The target was an RNA methyltransferase.

Target sequence: MAFDEGLATRIRDLLADRLDVAEKRMFGGLAFLVNGHLACGVRHDELMVRLPAEEHEAALGEAGAKPFDMTGRPMKGWVVIDAAALAEDDDLRRWVGRGVAFAGELPPK

Starting nanobody, numbered sequentially along the chain: QVQLVESGGGVVQPGRSLRLSCAASGFTSSIRMMGWYRQAPGKQRELVARIQLKGGSTNYADSVKGRFTISRDNSKNTMYLQMNSLKPEDTAVYYCAANVTYPSGSLNSHWGQGTQVTVSS

The predicted pose of the binder on its target:
């Protein structure tokens, strides 16, 4: 599977001053781990973001967000954000920041 | 590829000083940033100090500003944390960390094993 290198580079730039970031090939794309936990990822030109369960339904109502569905079943706690909704750096920063915050609240791995 | 080894931890009385060292080895030419995290029992791991290898820019947690100083010796691939005026709340396991950029452009974090610092009367 492929992922958009441009989007990956934008995420790397947002995470550049952190010491707790790692990358891993997953879900047919590229995953970013923060604090040892999955925070977000890129598949093709879309961003996958991990969120707290209580935020998930509201996030699906935001512009460009949709369920992350790999096998006909939505993956709990994950949303997919369309490329058009990520055109502005502030929007990308906001979505990535939510996934980073989620991962950072979990016990270190 | 990259290995980090901490040293210099120990038990000290409040108000005393310790100097931590972190020796980096392996594929060290790609290290972009190094720093120290600490984790006290029952607490989340927190950033203490970091230094960018290019340019030498530093950043500190508010709780250690003015007391701790991060530095590095490029010729030895070694980073230091000078910890002055130690307080009981500085008690934690201190971890050296590095972030590297491999030729692929990917970010990767590397961690040491940790060294215990205990500040008690």

All structures and binding outcomes described here were predicted by computation, and none was measured in an assay.

## Round 1

With R32V/L107Y/N108F, computed binding went down relative to the starting nanobody, which remained the parent. In the parent, binder R32 (CDR1) hydrogen-bonded to the target A16 backbone. In CDR3, L107 lay against target R12 and V21 and paired its backbone with target E23, while binder N108 only grazed the surface. The variant could not be placed reliably, and no single mutation could be blamed.

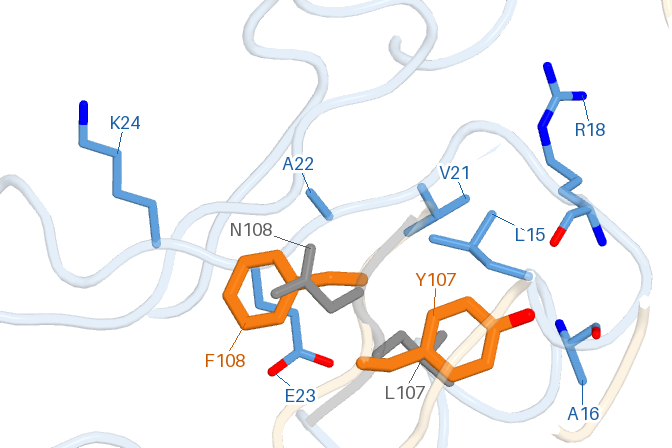
L107Y/N108F, laid onto the parent pose near target L15, V21, A22 and E23, with old side chains in gray, new ones in orange and target residues in blue. Throughout, dashed lines are the polar contacts of just the one model drawn; the description keeps to bonds found in a majority of the models.

## Round 2

G35A/N99T/S106Q came out behind in the prediction. Binder N99 (CDR3) had hydrogen-bonded to the backbone of target R18 and V21 and rested on L19, whereas binder G35 and S106 made only marginal contact. A shorter, branched threonine may not reach those backbone groups, but the variant gave no dependable structure to check this.

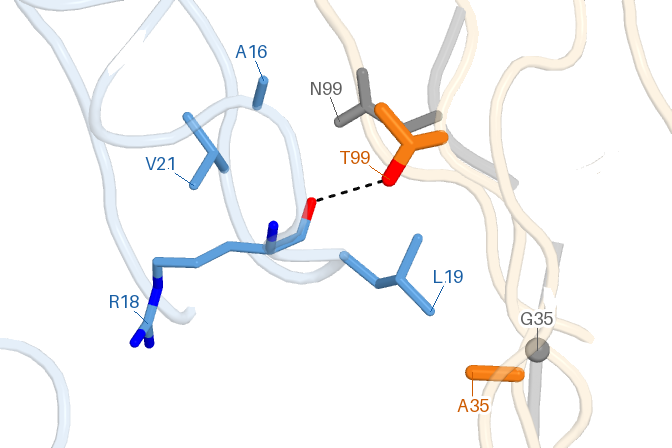
N99T/G35A beside target A16, R18, L19 and V21.

## Round 3

M33D/A97Y/N108V was computed to be unfavorable. Binder M33 (CDR1) had covered target D17 and L19, and binder A97 (CDR3) also touched that leucine. The new binding mode was uncertain. Plausibly, aspartate repelled target D17, or tyrosine crowded a space suited to a methyl group.

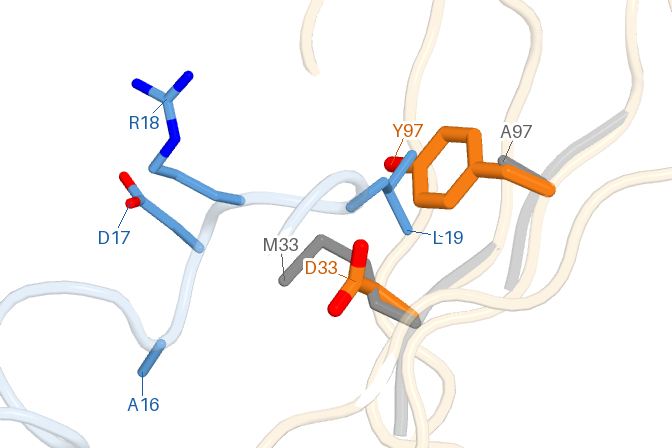
M33D/A97Y, superimposed on the parent pose, with target A16, D17, R18 and L19.

## Round 4

N108S alone was expected to give a weaker binder. The parent asparagine merely brushed target V21 and A22, and the variant had no well-defined placement, so the contacts did not explain the decline.

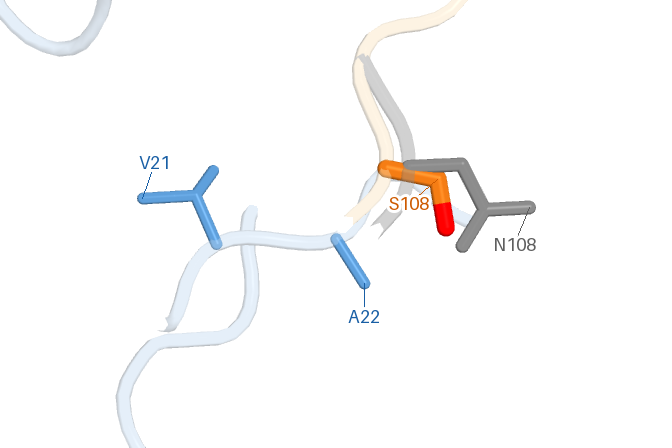
N108S next to target V21 and A22.

## Round 5

With M33V/Q52I/N108S, the modelled interface improved, and this variant became the parent. Binder V33 kept the packing of methionine against target D17 and L19. In CDR2, I52 now lay against target D17, where glutamine had made no lasting contact, while binder S108 stayed peripheral.

The salt bridge to target D17 passed from binder R50 to R32, which also gained packing on target A16, and binder N99 lost its packing on target L19. Because N108S alone had been unfavorable, the benefit probably came from the branched nonpolar residues at 33, 52 or both.

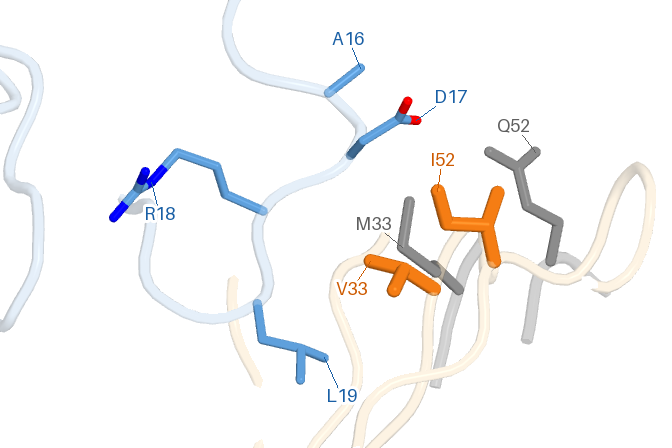
M33V/Q52I with target A16, D17, R18 and L19.

## Round 6

N99K/S106E/S109G sent computed binding sharply down. Each replaced binder residue had formed a hydrogen bond: N99 to the target R18 backbone, S106 to target R12, and S109, backbone to backbone, with target V21. No reliable complex emerged. Lysine may have suited the site beside target R18 poorly, and glycine may have loosened CDR3.

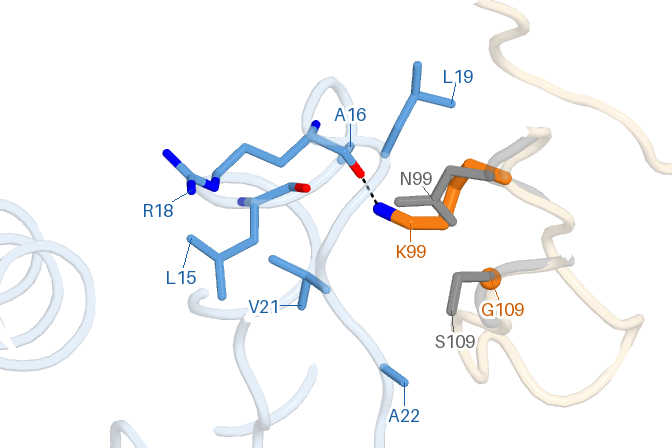
N99K/S109G near target R18, L19, V21 and A22.

## Round 7

S109F came out far ahead in the prediction and was carried forward. Binder S109 had formed a backbone hydrogen bond with target V21, whereas the phenylalanine lay over target L19 and D20. Binder A97 and N99 also gained packing on L19, and N99 exchanged its hydrogen bond to the target R18 backbone for one to L19. Fuller burial of this target leucine may have outweighed the loss of the salt bridge between binder R32 and target D17.

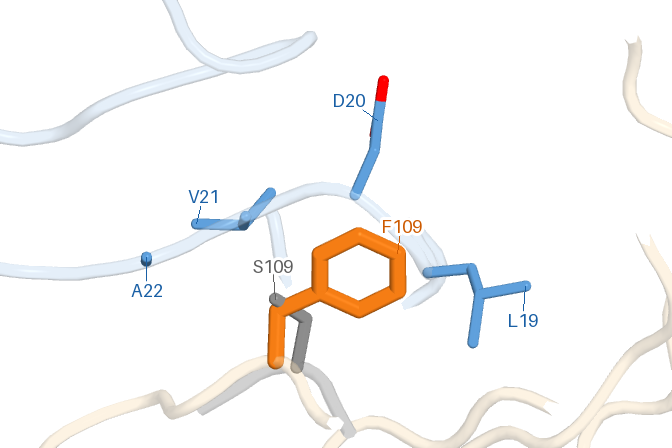
S109F beside target L19, D20, V21 and A22.

## Round 8

Under V33D, the modelled interface deteriorated severely. Binder V33 had offered a nonpolar surface to target D17 and L19. Although the variant's position was unresolved, a carboxylate here would likely be repelled by the target aspartate and costly to bury against the leucine.

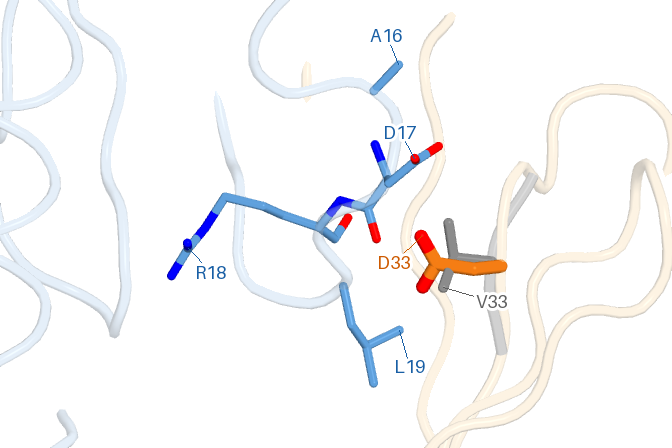
V33D, overlaid on the parent pose, with target A16, D17, R18 and L19.

## Round 9

R32Y/V33I/G105A was expected to be a much weaker binder. In the parent, R32 engaged target A16, V33 sat against target D17 and L19, and the G105 backbone in CDR3 hydrogen-bonded to target R12. With no trustworthy model of the variant, loss of the arginine hydrogen bond, crowding at 33 and a restricted backbone at 105 all remained possible causes.

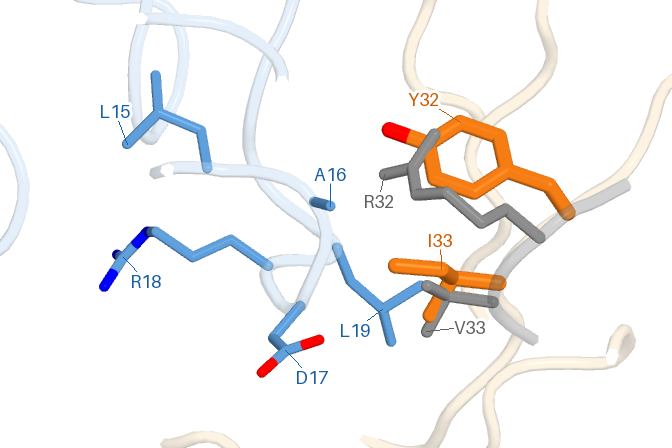
V33I/R32Y alongside target residues L15 to L19.

## Round 10

I52D was computed to be strongly unfavorable. Binder I52 had rested on target D17, so the mutation probably brought two negative charges together, although the variant could not be positioned with confidence.

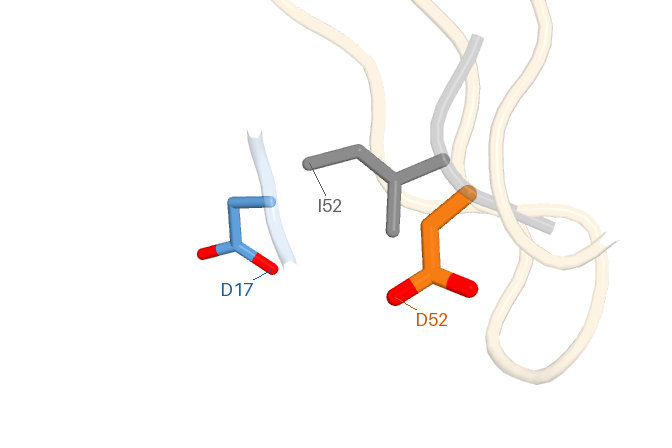
I52D with target D17.

## Round 11

Computed binding went down steeply with V33R. The packing of binder V33 on target D17 and L19 gave way to an undetermined binding mode. Since both charges had now fared badly here, the position appeared to need a compact nonpolar group more than a charge partner for target D17.

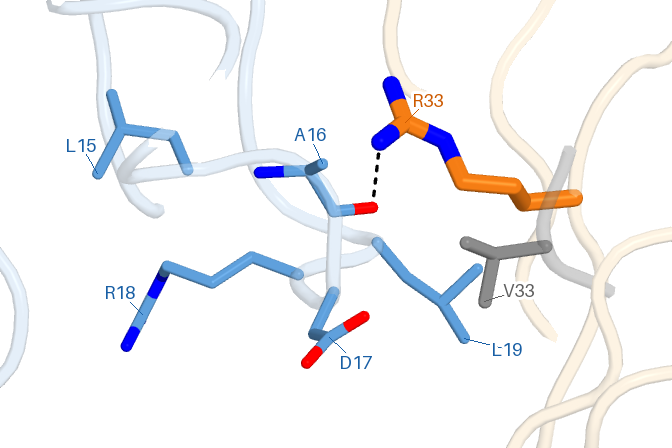
V33R near target L15, A16, D17, R18 and L19.

## Round 12

G55D/S106P/F109S finished far behind the parent in the prediction. Binder position 55 (CDR2) made no stable contact before or after. Binder P106 packed against target E23 in place of the serine hydrogen bond, and S109 traded packing on target L19 and D20 for hydrogen bonds to the target D20 and V21 backbone.

Binder R32 disengaged from target A16, and binder A97 from target L19. New polar contacts, including a salt bridge from binder R45 to target D20, apparently did not compensate. The loss could not be assigned to one mutation.

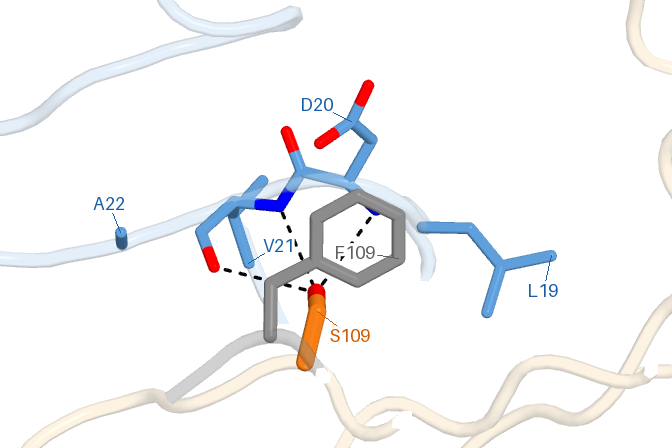
F109S with target L19, D20, V21 and A22.

## Round 13

The modelled interface deteriorated greatly with F109V. Binder V109 only skimmed target L19, V21 and A22, and framework R45 lost its hydrogen bond to the target K109 backbone. Nonpolar character alone seemed insufficient, perhaps because valine lacked the reach of the ring.

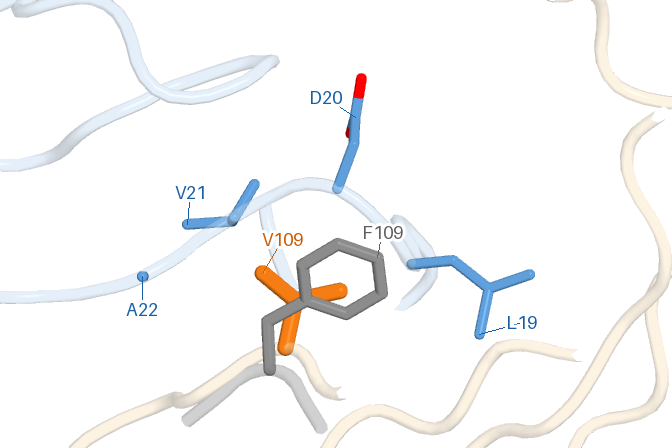
F109V next to target L19, D20, V21 and A22.

## Round 14

The I52R variant was expected to bind much more weakly. Binder R52 nevertheless kept the packing on target D17 and added a salt bridge to it, while binder R45 lost its hydrogen bond to the target K109 backbone. These contacts did not account for so large a drop. Desolvation, or repulsion from binder R32 and R50, may have cost more than the ion pair returned.

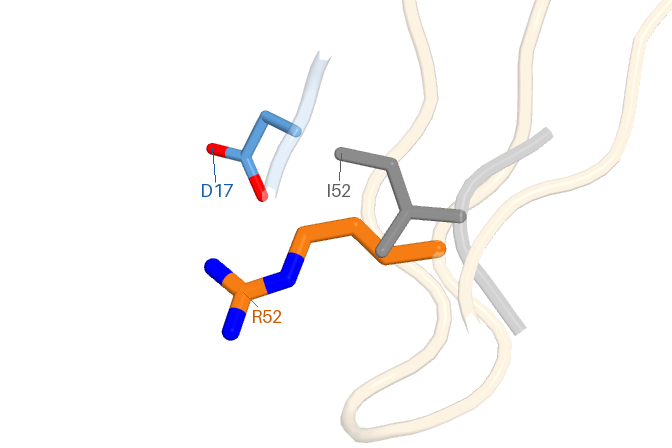
I52R beside target D17.

## Round 15

On its own, S106P was computed to be unfavorable. The hydrogen bond from binder S106 to target E23 became a packing contact. In CDR1, R32 lost its hold on target A16, and V33 its packing on target D17. Proline may have stiffened CDR3 and shifted how the nanobody sat.

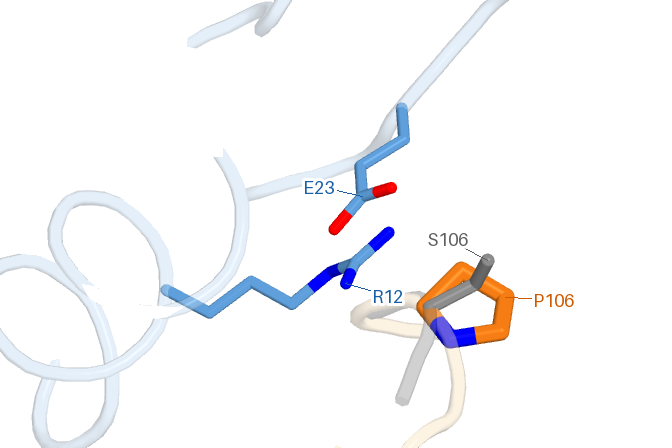
S106P with target R12 and E23.

## Round 16

Computed binding went up with Y102L, which was kept in the parent. Neither residue at this CDR3 position made persistent contact with the target. A salt bridge appeared between framework R45 and target D20, suggesting an indirect effect that the local contacts did not explain.

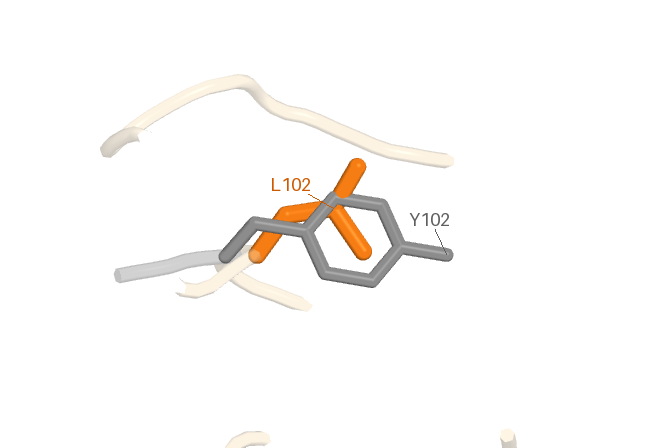
Y102L, with no target residue close enough to be drawn.

## Round 17

R32L/S106N/L107W came out far behind in the prediction. The parent used R32 to hold target A16, S106 to hydrogen-bond to target E23, and L107 to fit among target R12, L15 and V21. The variant had no convincing placement. Leucine cannot supply arginine's side-chain hydrogen bond, and tryptophan may have been too bulky, but these effects were not separated.

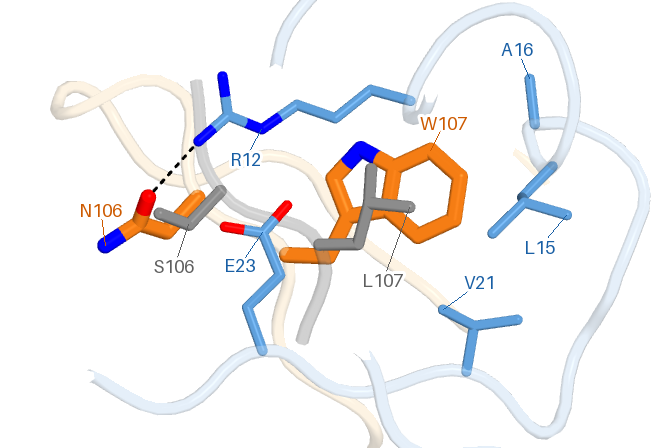
L107W/S106N near target R12, L15, V21 and E23.

## Round 18

F109S left computed binding essentially unchanged, and the parent was retained. Binder S109 made only glancing contact with target L19, V21 and A22. Binder A97 lost its packing on target L19, and binder R45 its salt bridge to target D20, while binder R50 and S106 gained packing on target L19 and E23, respectively.

Those gains may have offset the missing ring. Given round 7, the value of phenylalanine here appeared to depend on the rest of the sequence, which now included L102.

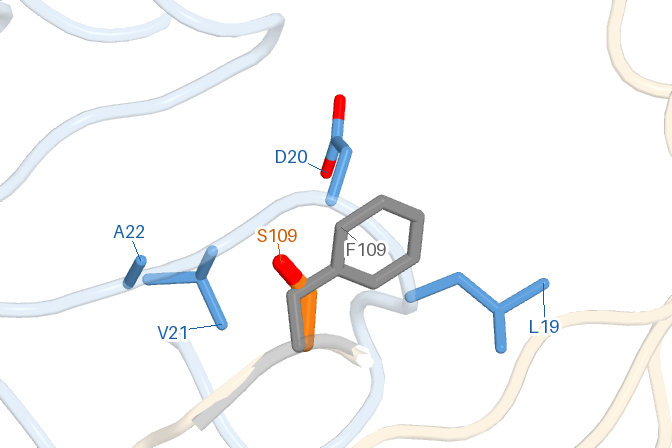
F109S alongside target L19, D20, V21 and A22.

## Final design

The best design was the round 16 variant, M33V/Q52I/Y102L/N108S/S109F relative to the start. It was expected to be a much stronger binder than the starting nanobody, and its interface was modelled with confidence.

Final sequence: QVQLVESGGGVVQPGRSLRLSCAASGFTSSIRVMGWYRQAPGKQRELVARIILKGGSTNYADSVKGRFTISRDNSKNTMYLQMNSLKPEDTAVYYCAANVTLPSGSLSFHWGQGTQVTVSS

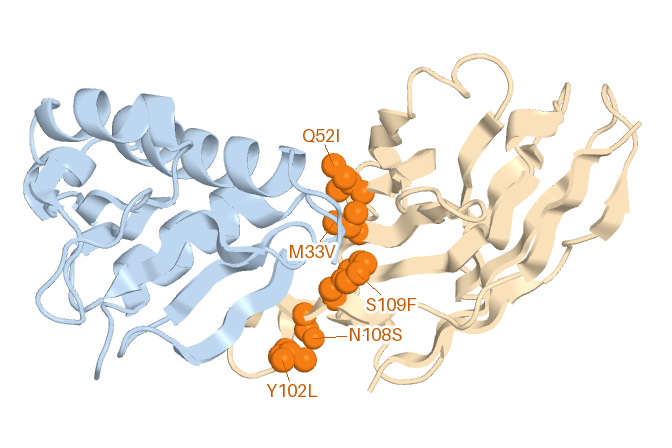
The whole final complex, with the target in pale blue, the binder in pale orange and side chains that differ from the start as orange spheres.

## What the predictions favored

The predictions favored a largely nonpolar enclosure of the target loop from D17 to D20. Binder V33, Y37, A97, N99 and F109 surrounded target L19, while binder V33 and I52 lay against target D17. Branched, uncharged side chains did best at 33 and 52. At binder position 109, phenylalanine was much preferred to valine, although serine matched it once L102 was present.

Polar contacts bordered this patch. Binder R32, R50 and N99 hydrogen-bonded to the target backbone, and framework R45 paired with target D20 and, like Q44, lay against target P108. In CDR3, L107 packed among target R12, L15 and V21, beside hydrogen bonds from G105 to target R12 and from S106 to target E23. Support for keeping binder R32, A97, N99, G105 and L107 came only from their contacts and from combined mutations.

In the binder, the predictions disfavored aspartate or arginine at 33 and 52, even when a salt bridge formed, as well as proline at 106 and valine at 109.